# Nanobody substitutions against anti-adapter protein IraM

The target was anti-adapter protein IraM from Atlantibacter.

Target sequence: MEWVVEKQLVCPSTGTFFALVTSAKNLKLILWYKGSYFIRAGNILNTGYFGISINGRARNIEIIHAFPFNPGLWNTFKSAVCCPGNDALLSCECTRAESCLFKICPYGIRPLE

Starting nanobody, numbered sequentially along the chain: QVQLVESGGGLVQAGGSLRLSCAASRRTARIIAAAWFRQAPGKEREFVAKIDSVDGDTTYGDSVKGRFTISRDNAEYLVYLQMDSLKPEDTAVYYCAAILVERRGDSLYSKYYWGQGTQVTVSS

The predicted pose of the binder on its target:
């Protein structure tokens, strides 16, 4: 089953991600996941018993939960995740935060140290 | 082919307003994210504004905050840039960029597109 990614969120306090996805039949889900791949708007997901591929390539991701889309739920997740990159300008800077579990910033905004 | 088509540019006096539009050339192509950029002569391309299709979240460049408003229609085929309190410094070619999604049978196709640009000229 194919899904387009509409939007992404990074959750730095848990080291996890959210992806809002829409199928060709207009079913919408919020995927809460972890793994090595940052799923972004415009990506095409394929789901099946084999797992998940992204833009035709298998990726190491683990779905924690899939929520039916609700605008209030999405807004709750947006407000709960404290990452400047989620609201990003193209030139946004991020200061280091002790609560961010990502060693390498998914958005590439936070300097390496 | 699907294209992005900008309209609404022109000549306006300082303090005036213009509304730019950006549309997918086919109604089968949905805009899921869109942005406006501008380029003045002799300068690098500058980010102006961005909007997401799902929740309508907007982001603005510092030089246009409070003066420009990006919006979209409910059918996700049109994106607008309302430009108020225009200054001569806003003179530039304005470009729309967007992610378009088409349904092709049971499959989805997603691609980035750029418009050709529309000239905005703000006179003193």
């Amino acid at each position: 089953m194919e899904w387009v990614v509409e939007k992404q969120l990074v959750c730095p306090s848990t080291g996890t991600f959210f992806a809002l996805v829409t199928s060709a039949k207009n079913l919408k889900l919020i995927l809460w996941y972890k793994g090595s791949y940052f799923i972004r708007a415009g990506n095409i997901l394929n789901t099946g018993y084999f797992g998940i591929s992204i833009n035709g390539r298998a990726r190491n991701i683990e779905i924690i939960h899939a929520f039916p889309f609700n605008p209030g739920l999405w807004n709750t997740f947006k407000s709960a995740v404290c990452c400047p990159g989620n609201d990003a300008l193209l030139s946004c800077e991020c200061t280091r935060a002790e609560s961010c579990l990502f060693k390498i910033c998914p958005y590439g905004i936070r300097p390496l140290e | 082919q699907v294209q992005l088509v900008e309209s609404g540019g022109g000549l306006v006096q300082a303090g005036g307003s213009l509304r730019l539009s950006c549309a997918a050339s086919r109604r089968t192509a949905r805009i899921i994210a869109a942005a406006w950029f501008r380029q003045a002569p002799g300068k690098e391309r500058e980010f102006v504004a961005k909007i997401d299709s799902v929740d309508g979240d907007t982001t603005y460049g510092d030089s246009v905050k409070g003066r420009f408003t990006i919006s979209r229609d409910n059918a996700e085929y049109l994106v607008y840039l309302q430009m108020d309190s225009l200054k001569p410094e806003d003179t530039a070619v304005y470009y729309c960029a967007a992610i378009l999604v088409e349904r092709r049978g049971d499959s989805l196709y997603s691609k980035y597109y750029w418009g050709q640009g529309t000239q905005v000229t703000v006179s003193s």

All structures and binding outcomes here were predicted by computation, not measured.

## Design 1: Asp106→Tyr and Ser110→Gly

Asp106→Tyr with Ser110→Gly was a large predicted loss against the starting nanobody, the current lead. In CDR3, Ser110 had hydrogen-bonded to the backbone of target Gly42 and rested against Gly42 and Ile44, while Asp106 only grazed target Glu2 and Ala24. Glycine lacks serine's hydroxyl, which may have mattered, but the variant had no reliable bound structure to inspect.

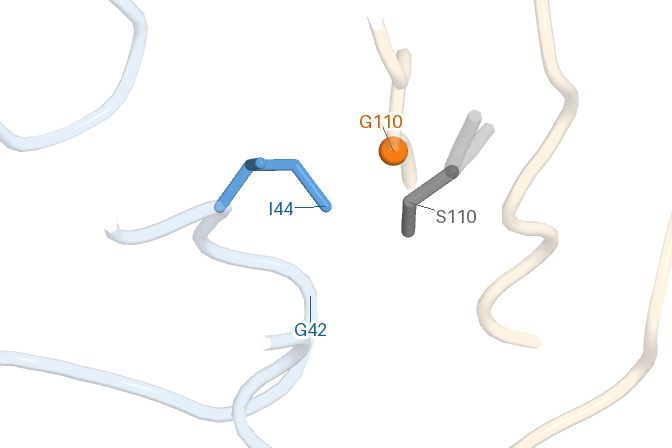
Ser110→Gly beside target Gly42 and Ile44, with the old side chain in gray, the new one in orange and target residues in blue. The close-ups each come from a single predicted structure, whose polar contacts are dashed; the description keeps to bonds found in a majority of the models.

## Design 2: Ser107→Asn and Ser110→Leu

Predicted binding after Ser107→Asn and Ser110→Leu was far worse than that of the current lead. Ser107 in CDR3 had merely brushed target Glu2, making position 110 the likelier cause: leucine is bulkier than serine, and its side chain cannot hydrogen-bond to target Gly42. The variant could not be placed with confidence, so this remained an inference.

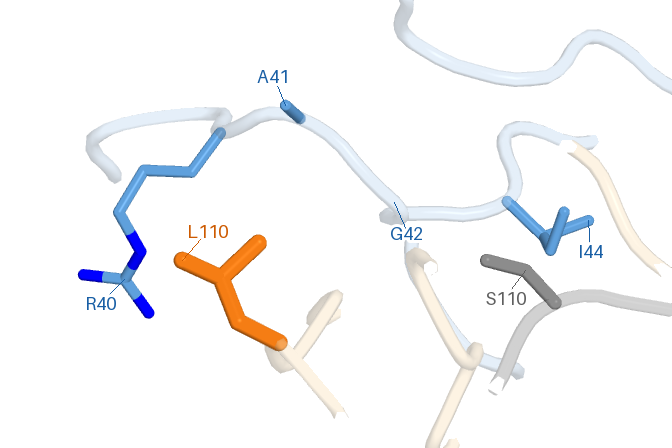
Ser110→Leu, overlaid on the earlier design's pose, near target Arg40, Ala41, Gly42 and Ile44.

## Design 3: Asp57→Ser and Asp106→Tyr

In the model, Asp57→Ser with Asp106→Tyr appeared to leave the nanobody far worse at binding IraM. Asp57 in CDR2 had formed salt bridges with target Lys7 and Lys78, which neutral serine cannot maintain. No dependable pose emerged, and the bulky tyrosine, shared with design 1, could also have contributed.

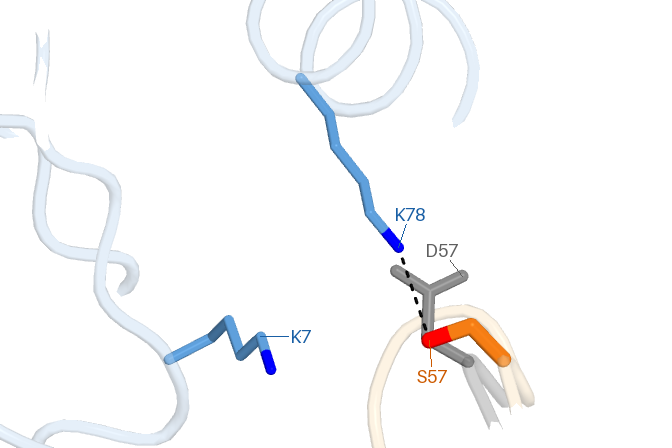
Asp57→Ser beside target Lys7 and Lys78.

## Design 4: Asp55→Gln and Ser107→Tyr

The variant with Asp55→Gln and Ser107→Tyr was predicted to engage IraM far less strongly than the current lead did. Asp55 in CDR2 had made salt bridges to target Lys7 and Lys78, hydrogen-bonded to Trp74, and lain against Lys7 and Trp74. Losing its charge seemed a likelier cause than enlarging the peripheral Ser107, although the variant's placement was too uncertain to tell.

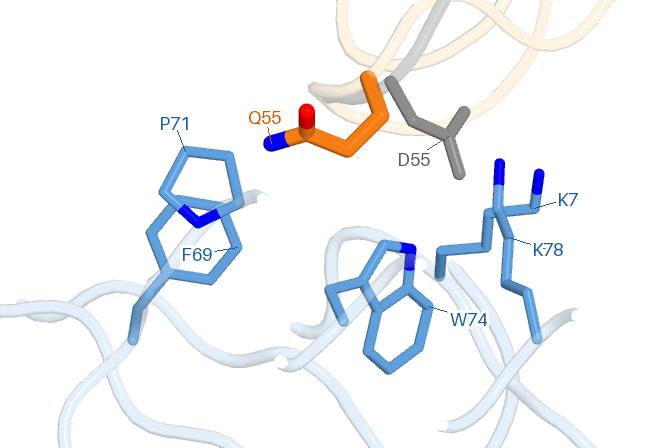
Asp55→Gln, overlaid on the earlier pose, among target residues including Lys7, Trp74 and Lys78.

## Design 5: Asp57→Glu and Ser110→Leu

For Asp57→Glu with Ser110→Leu, the computed verdict was a large loss. Glutamate kept the charge that had paired with target Lys7 and Lys78, but on a longer side chain. No convincing complex formed, and because the leucine had also appeared in design 2, the result said little about glutamate itself.

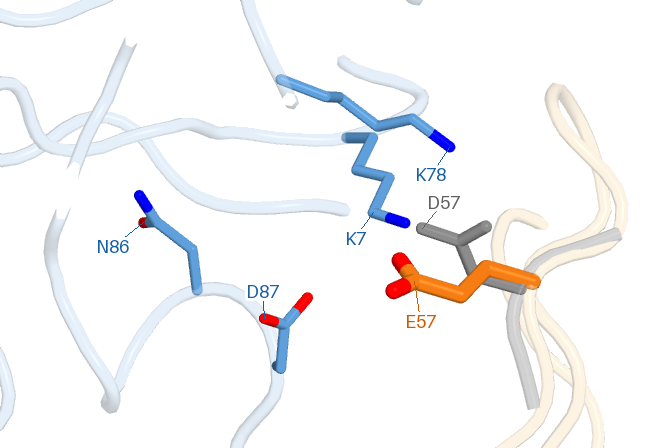
Asp57→Glu, overlaid on the earlier pose, near target Lys7, Lys78, Asn86 and Asp87.

## Design 6: Ser53→Ile and Asp57→Glu

Modelled binding after Ser53→Ile and Asp57→Glu was far weaker than that of the current lead. Ser53 in CDR2 had hydrogen-bonded to target Glu6, and isoleucine replaced its hydroxyl with branched bulk. That bulk, or glutamate's extra reach near the target lysines, may have spoiled the fit; there was no trustworthy pose to distinguish them.

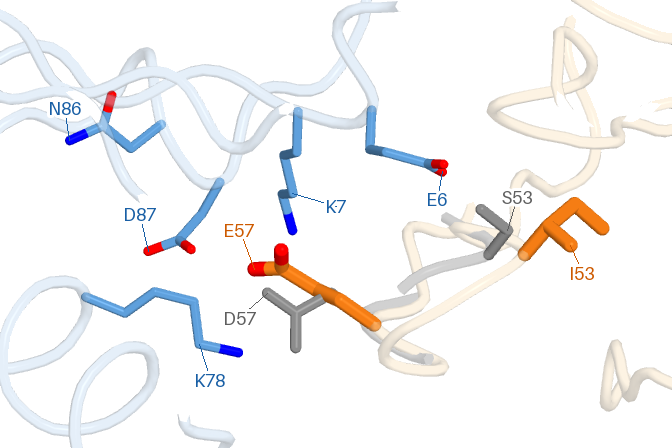
Asp57→Glu and Ser53→Ile, overlaid on the earlier pose, near target Glu6, Lys7 and Lys78.

## Design 7: Ile32→Trp and Ser110→Thr

In the model, Ile32→Trp with Ser110→Thr appeared to make the nanobody a much poorer binder. Ile32 in CDR1 had lightly touched target Val4, Val5, Glu6 and Gly42, and tryptophan may have been too large there. Threonine kept a hydroxyl at 110 but added a methyl where serine had met the target backbone. The new contacts could not be established.

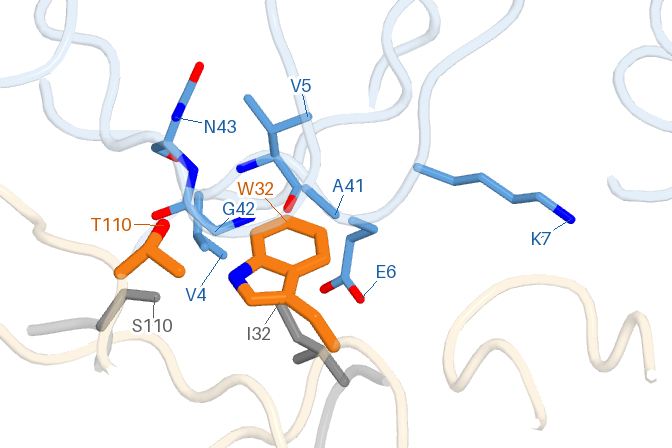
Ser110→Thr and Ile32→Trp, overlaid on the earlier pose, near target Val4, Val5, Glu6 and Gly42.

## Design 8: Leu108→Met and Ser110→Asp

The variant with Leu108→Met and Ser110→Asp was expected to engage IraM far more weakly than the current lead. Leu108 in CDR3 had nestled against target Trp3, Val4 and Ala24, with its backbone hydrogen-bonded to Glu2. Methionine remained hydrophobic, whereas aspartate put a charge where serine had met target Gly42 and Ile44. Aspartate seemed the more disruptive change, though the pose was unresolved.

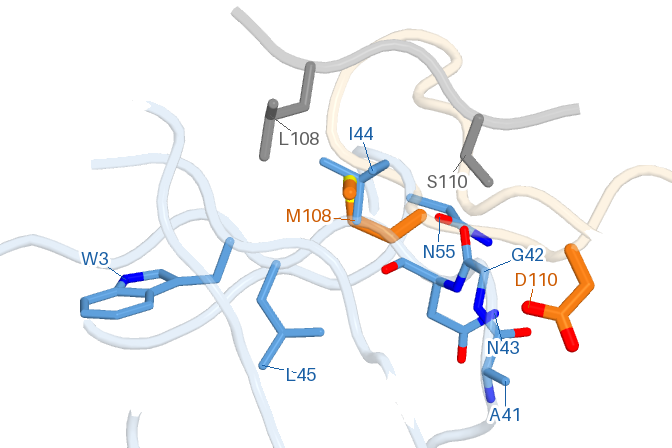
Leu108→Met and Ser110→Asp, overlaid on the earlier pose, near target Trp3, Gly42 and Ile44.

## Design 9: Arg30→Tyr and Asp52→Phe

For Arg30→Tyr with Asp52→Phe, the computed verdict was a large gain, and this design became the current lead. In CDR1, Arg30's salt bridge to target Glu6 gave way to faint tyrosine contact with Val4 and Glu6. In CDR2, Phe52 gave up aspartate's salt bridge to target Lys7 but still lay against that residue. Elsewhere, binder Arg103 gained a hydrogen bond to target Asn26, binder Asp106 gained a salt bridge to target Lys25, and binder Ser53 lost its bond to Glu6.

A plausible reading was that the ring suited the hydrocarbon stem of Lys7, whose charge was already met by binder Asp55 and Asp57. Neither substitution was tested alone.

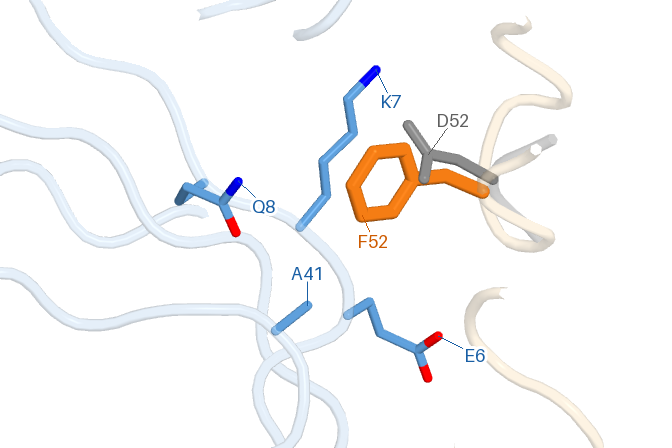
Asp52→Phe beside target Glu6, Lys7, Gln8 and Ala41.

## Design 10: Ala33→Lys and Ser53→Val

Predicted binding after Ala33→Lys and Ser53→Val was better than that of the current lead, so both were carried forward with Tyr30 and Phe52. Neither position 33 in CDR1 nor position 53 in CDR2 held a steady target contact before or after. The contacts did not explain the gain.

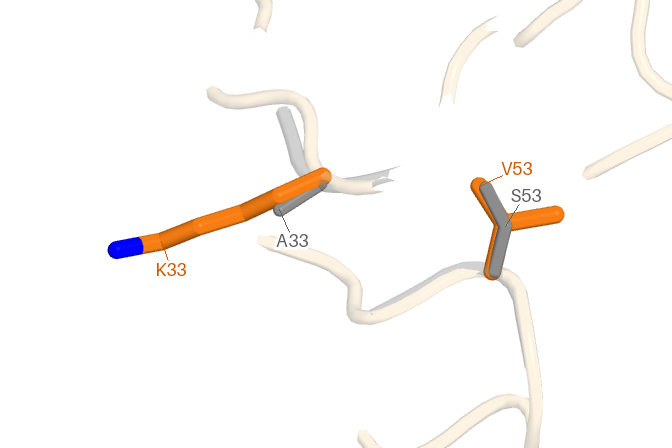
Ala33→Lys and Ser53→Val, with no target residue close enough to be drawn.

## Design 11: Asp57→Ser and Arg103→Glu

In the model, Asp57→Ser with Arg103→Glu appeared to leave binding far below that of the current lead. Serine again removed a charge partner for target Lys7 and Lys78. Arg103 in CDR3 had rested on target Ala24 and hydrogen-bonded to its backbone, a role probably unsuited to the shorter, acidic glutamate. Either change could have been responsible, and no reliable complex emerged.

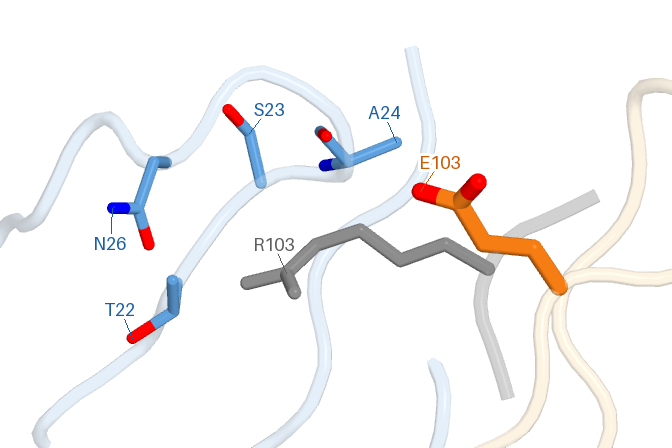
Arg103→Glu, overlaid on the earlier pose, near target Thr22, Ser23, Ala24 and Asn26.

## Design 12: Ile32→Thr and Leu108→Arg

The variant with Ile32→Thr and Leu108→Arg was predicted to engage IraM far less strongly than the current lead did. In that lead, Ile32 lay against target Glu6, and Leu108 against target Glu2, Trp3, Val4 and Ala24. Both replacements were more polar, and arginine may have matched its largely nonpolar patch poorly. The variant's own contacts remained uncertain.

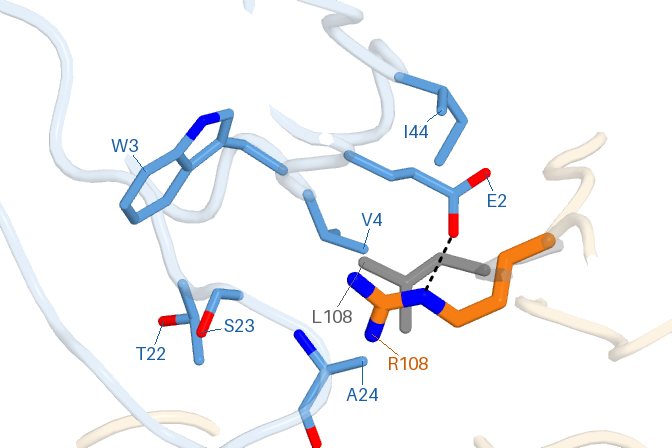
Leu108→Arg among target residues including Glu2, Trp3, Val4 and Ala24.

## Design 13: Val54→Ile and Leu108→Gly

Val54→Ile with Leu108→Gly came out as a large predicted loss. Val54 in CDR2 had sat against target Glu6 and Leu20, and isoleucine enlarged it modestly. Glycine removed the whole side chain that had covered target Trp3, Val4 and Ala24, and may also have loosened CDR3. The model found no credible bound arrangement.

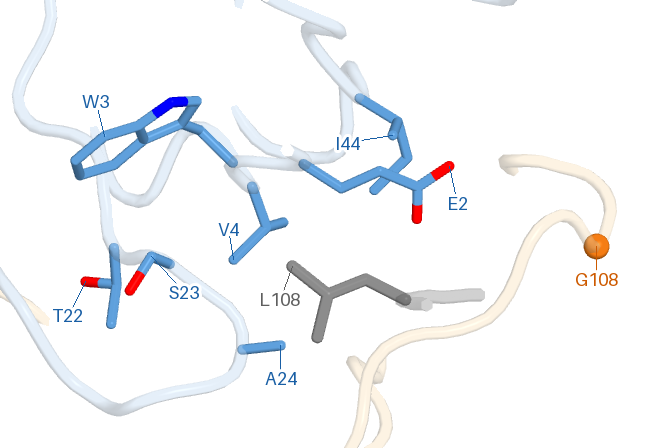
Leu108→Gly, overlaid on the earlier pose, near target Glu2, Trp3, Val4 and Ala24.

## Design 14: Val54→Ile and Leu108→Val

Computed binding after Val54→Ile and Leu108→Val was worse than that of the current lead. Ile54 kept target Glu6 and Leu20 and also reached Lys28. Val108 touched target Glu2, Val4 and Ile44, but lost Trp3, Ala24 and the backbone hydrogen bond to Glu2. Binder Arg103 also lost its bond to target Ala24.

This design differed from design 13 only at 108, so its milder loss favored valine over glycine, probably because some nonpolar contact survived.

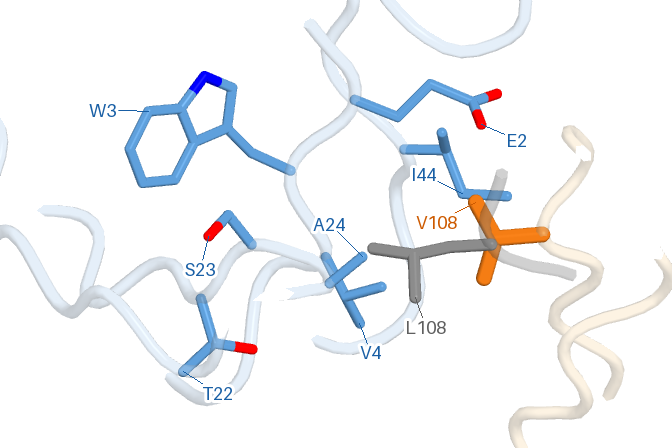
Leu108→Val near target Glu2, Trp3, Val4, Ala24 and Ile44.

## Design 15: Tyr30→Val and Ile32→Lys

In the model, Tyr30→Val with Ile32→Lys appeared to leave the nanobody far worse at binding than the current lead. Val30 lost tyrosine's faint contacts, while Lys32 lay against target Val4 and Glu6 and formed a salt bridge with Glu6. Binder Val54 gained contact with target Lys7 and Lys28, and binder Arg103 a salt bridge with target Glu2. However, binder Asp55 lost its hold on target Trp74 and Lys78, which may have outweighed those additions.

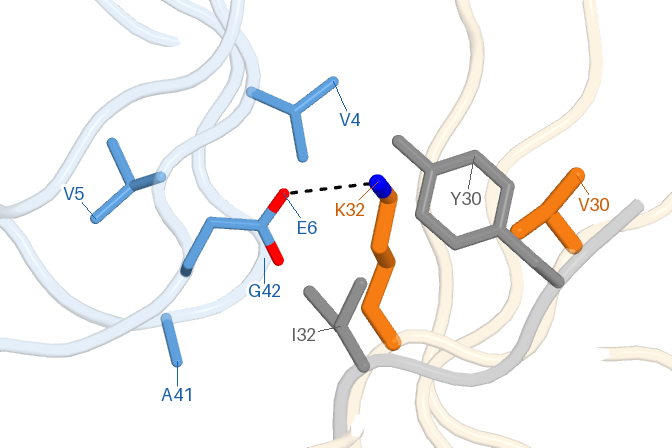
Ile32→Lys and Tyr30→Val near target Val4, Val5, Glu6, Ala41 and Gly42.

## Design 16: Gly105→Leu and Leu108→Tyr

The variant with Gly105→Leu and Leu108→Tyr was predicted to engage IraM less strongly than the current lead did. Position 105 in CDR3 had no steady target contact in either form. Tyr108 kept the backbone bond to target Glu2, added contact with Ser23 and Ile44, and hydrogen-bonded to the backbones of Ser23 and Ala24. It lost target Trp3, however, and binder Arg103 again lost its bond to Ala24, apparently an unfavorable exchange.

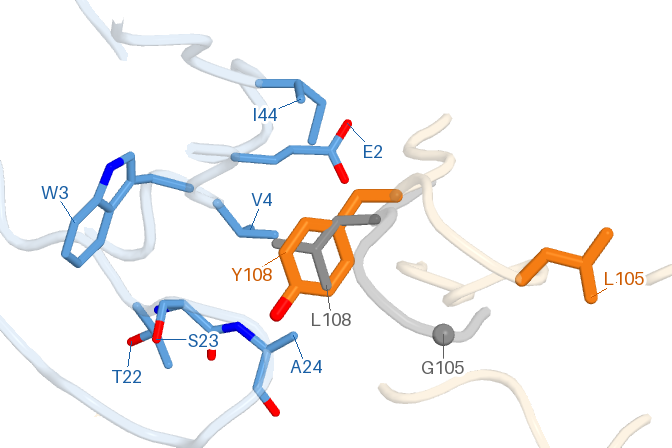
Leu108→Tyr and Gly105→Leu near target Glu2, Trp3, Ser23, Ala24 and Ile44.

## Final design: Arg30→Tyr, Ala33→Lys, Asp52→Phe and Ser53→Val

Design 10 was the best overall, with a confidently modelled interface and predicted binding far better than that of the starting nanobody.

Final sequence: QVQLVESGGGLVQAGGSLRLSCAASRRTAYIIKAAWFRQAPGKEREFVAKIFVVDGDTTYGDSVKGRFTISRDNAEYLVYLQMDSLKPEDTAVYYCAAILVERRGDSLYSKYYWGQGTQVTVSS

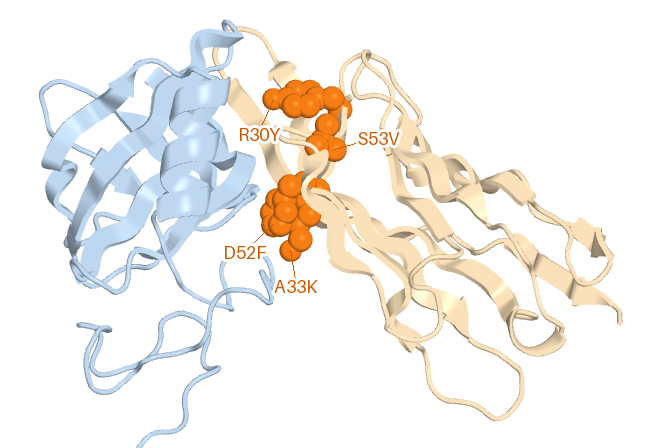
The whole final complex, with IraM in pale blue, the nanobody in pale orange and the side chains that differ from the start as orange spheres.

In CDR2, the predictions favored aspartates at 55 and 57 facing target Lys7 and Lys78, with Asp55 also holding Trp74. Nonpolar residues lay alongside: Phe52, introduced together with Tyr30, on target Lys7, Val54 on Glu6 and Leu20, and Ile32 of CDR1 on Glu6.

In CDR3, they favored leucine at 108 against target Glu2, Trp3, Val4 and Ala24, a small hydroxyl-bearing serine at 110 for the backbone of target Gly42, and arginine at 103 for the backbone of target Ala24. Hydrophobic Ile99 covered target Ala41 and Gly42, and Val101 covered target Val4.

The predictions argued against replacing binder Ile32, Asp55, Asp57, Arg103, Leu108 or Ser110, although every such substitution came paired with another. They also argued against adding salt bridges or hydrogen bonds at the expense of existing contacts, particularly those with target Trp3, Trp74 and Lys78.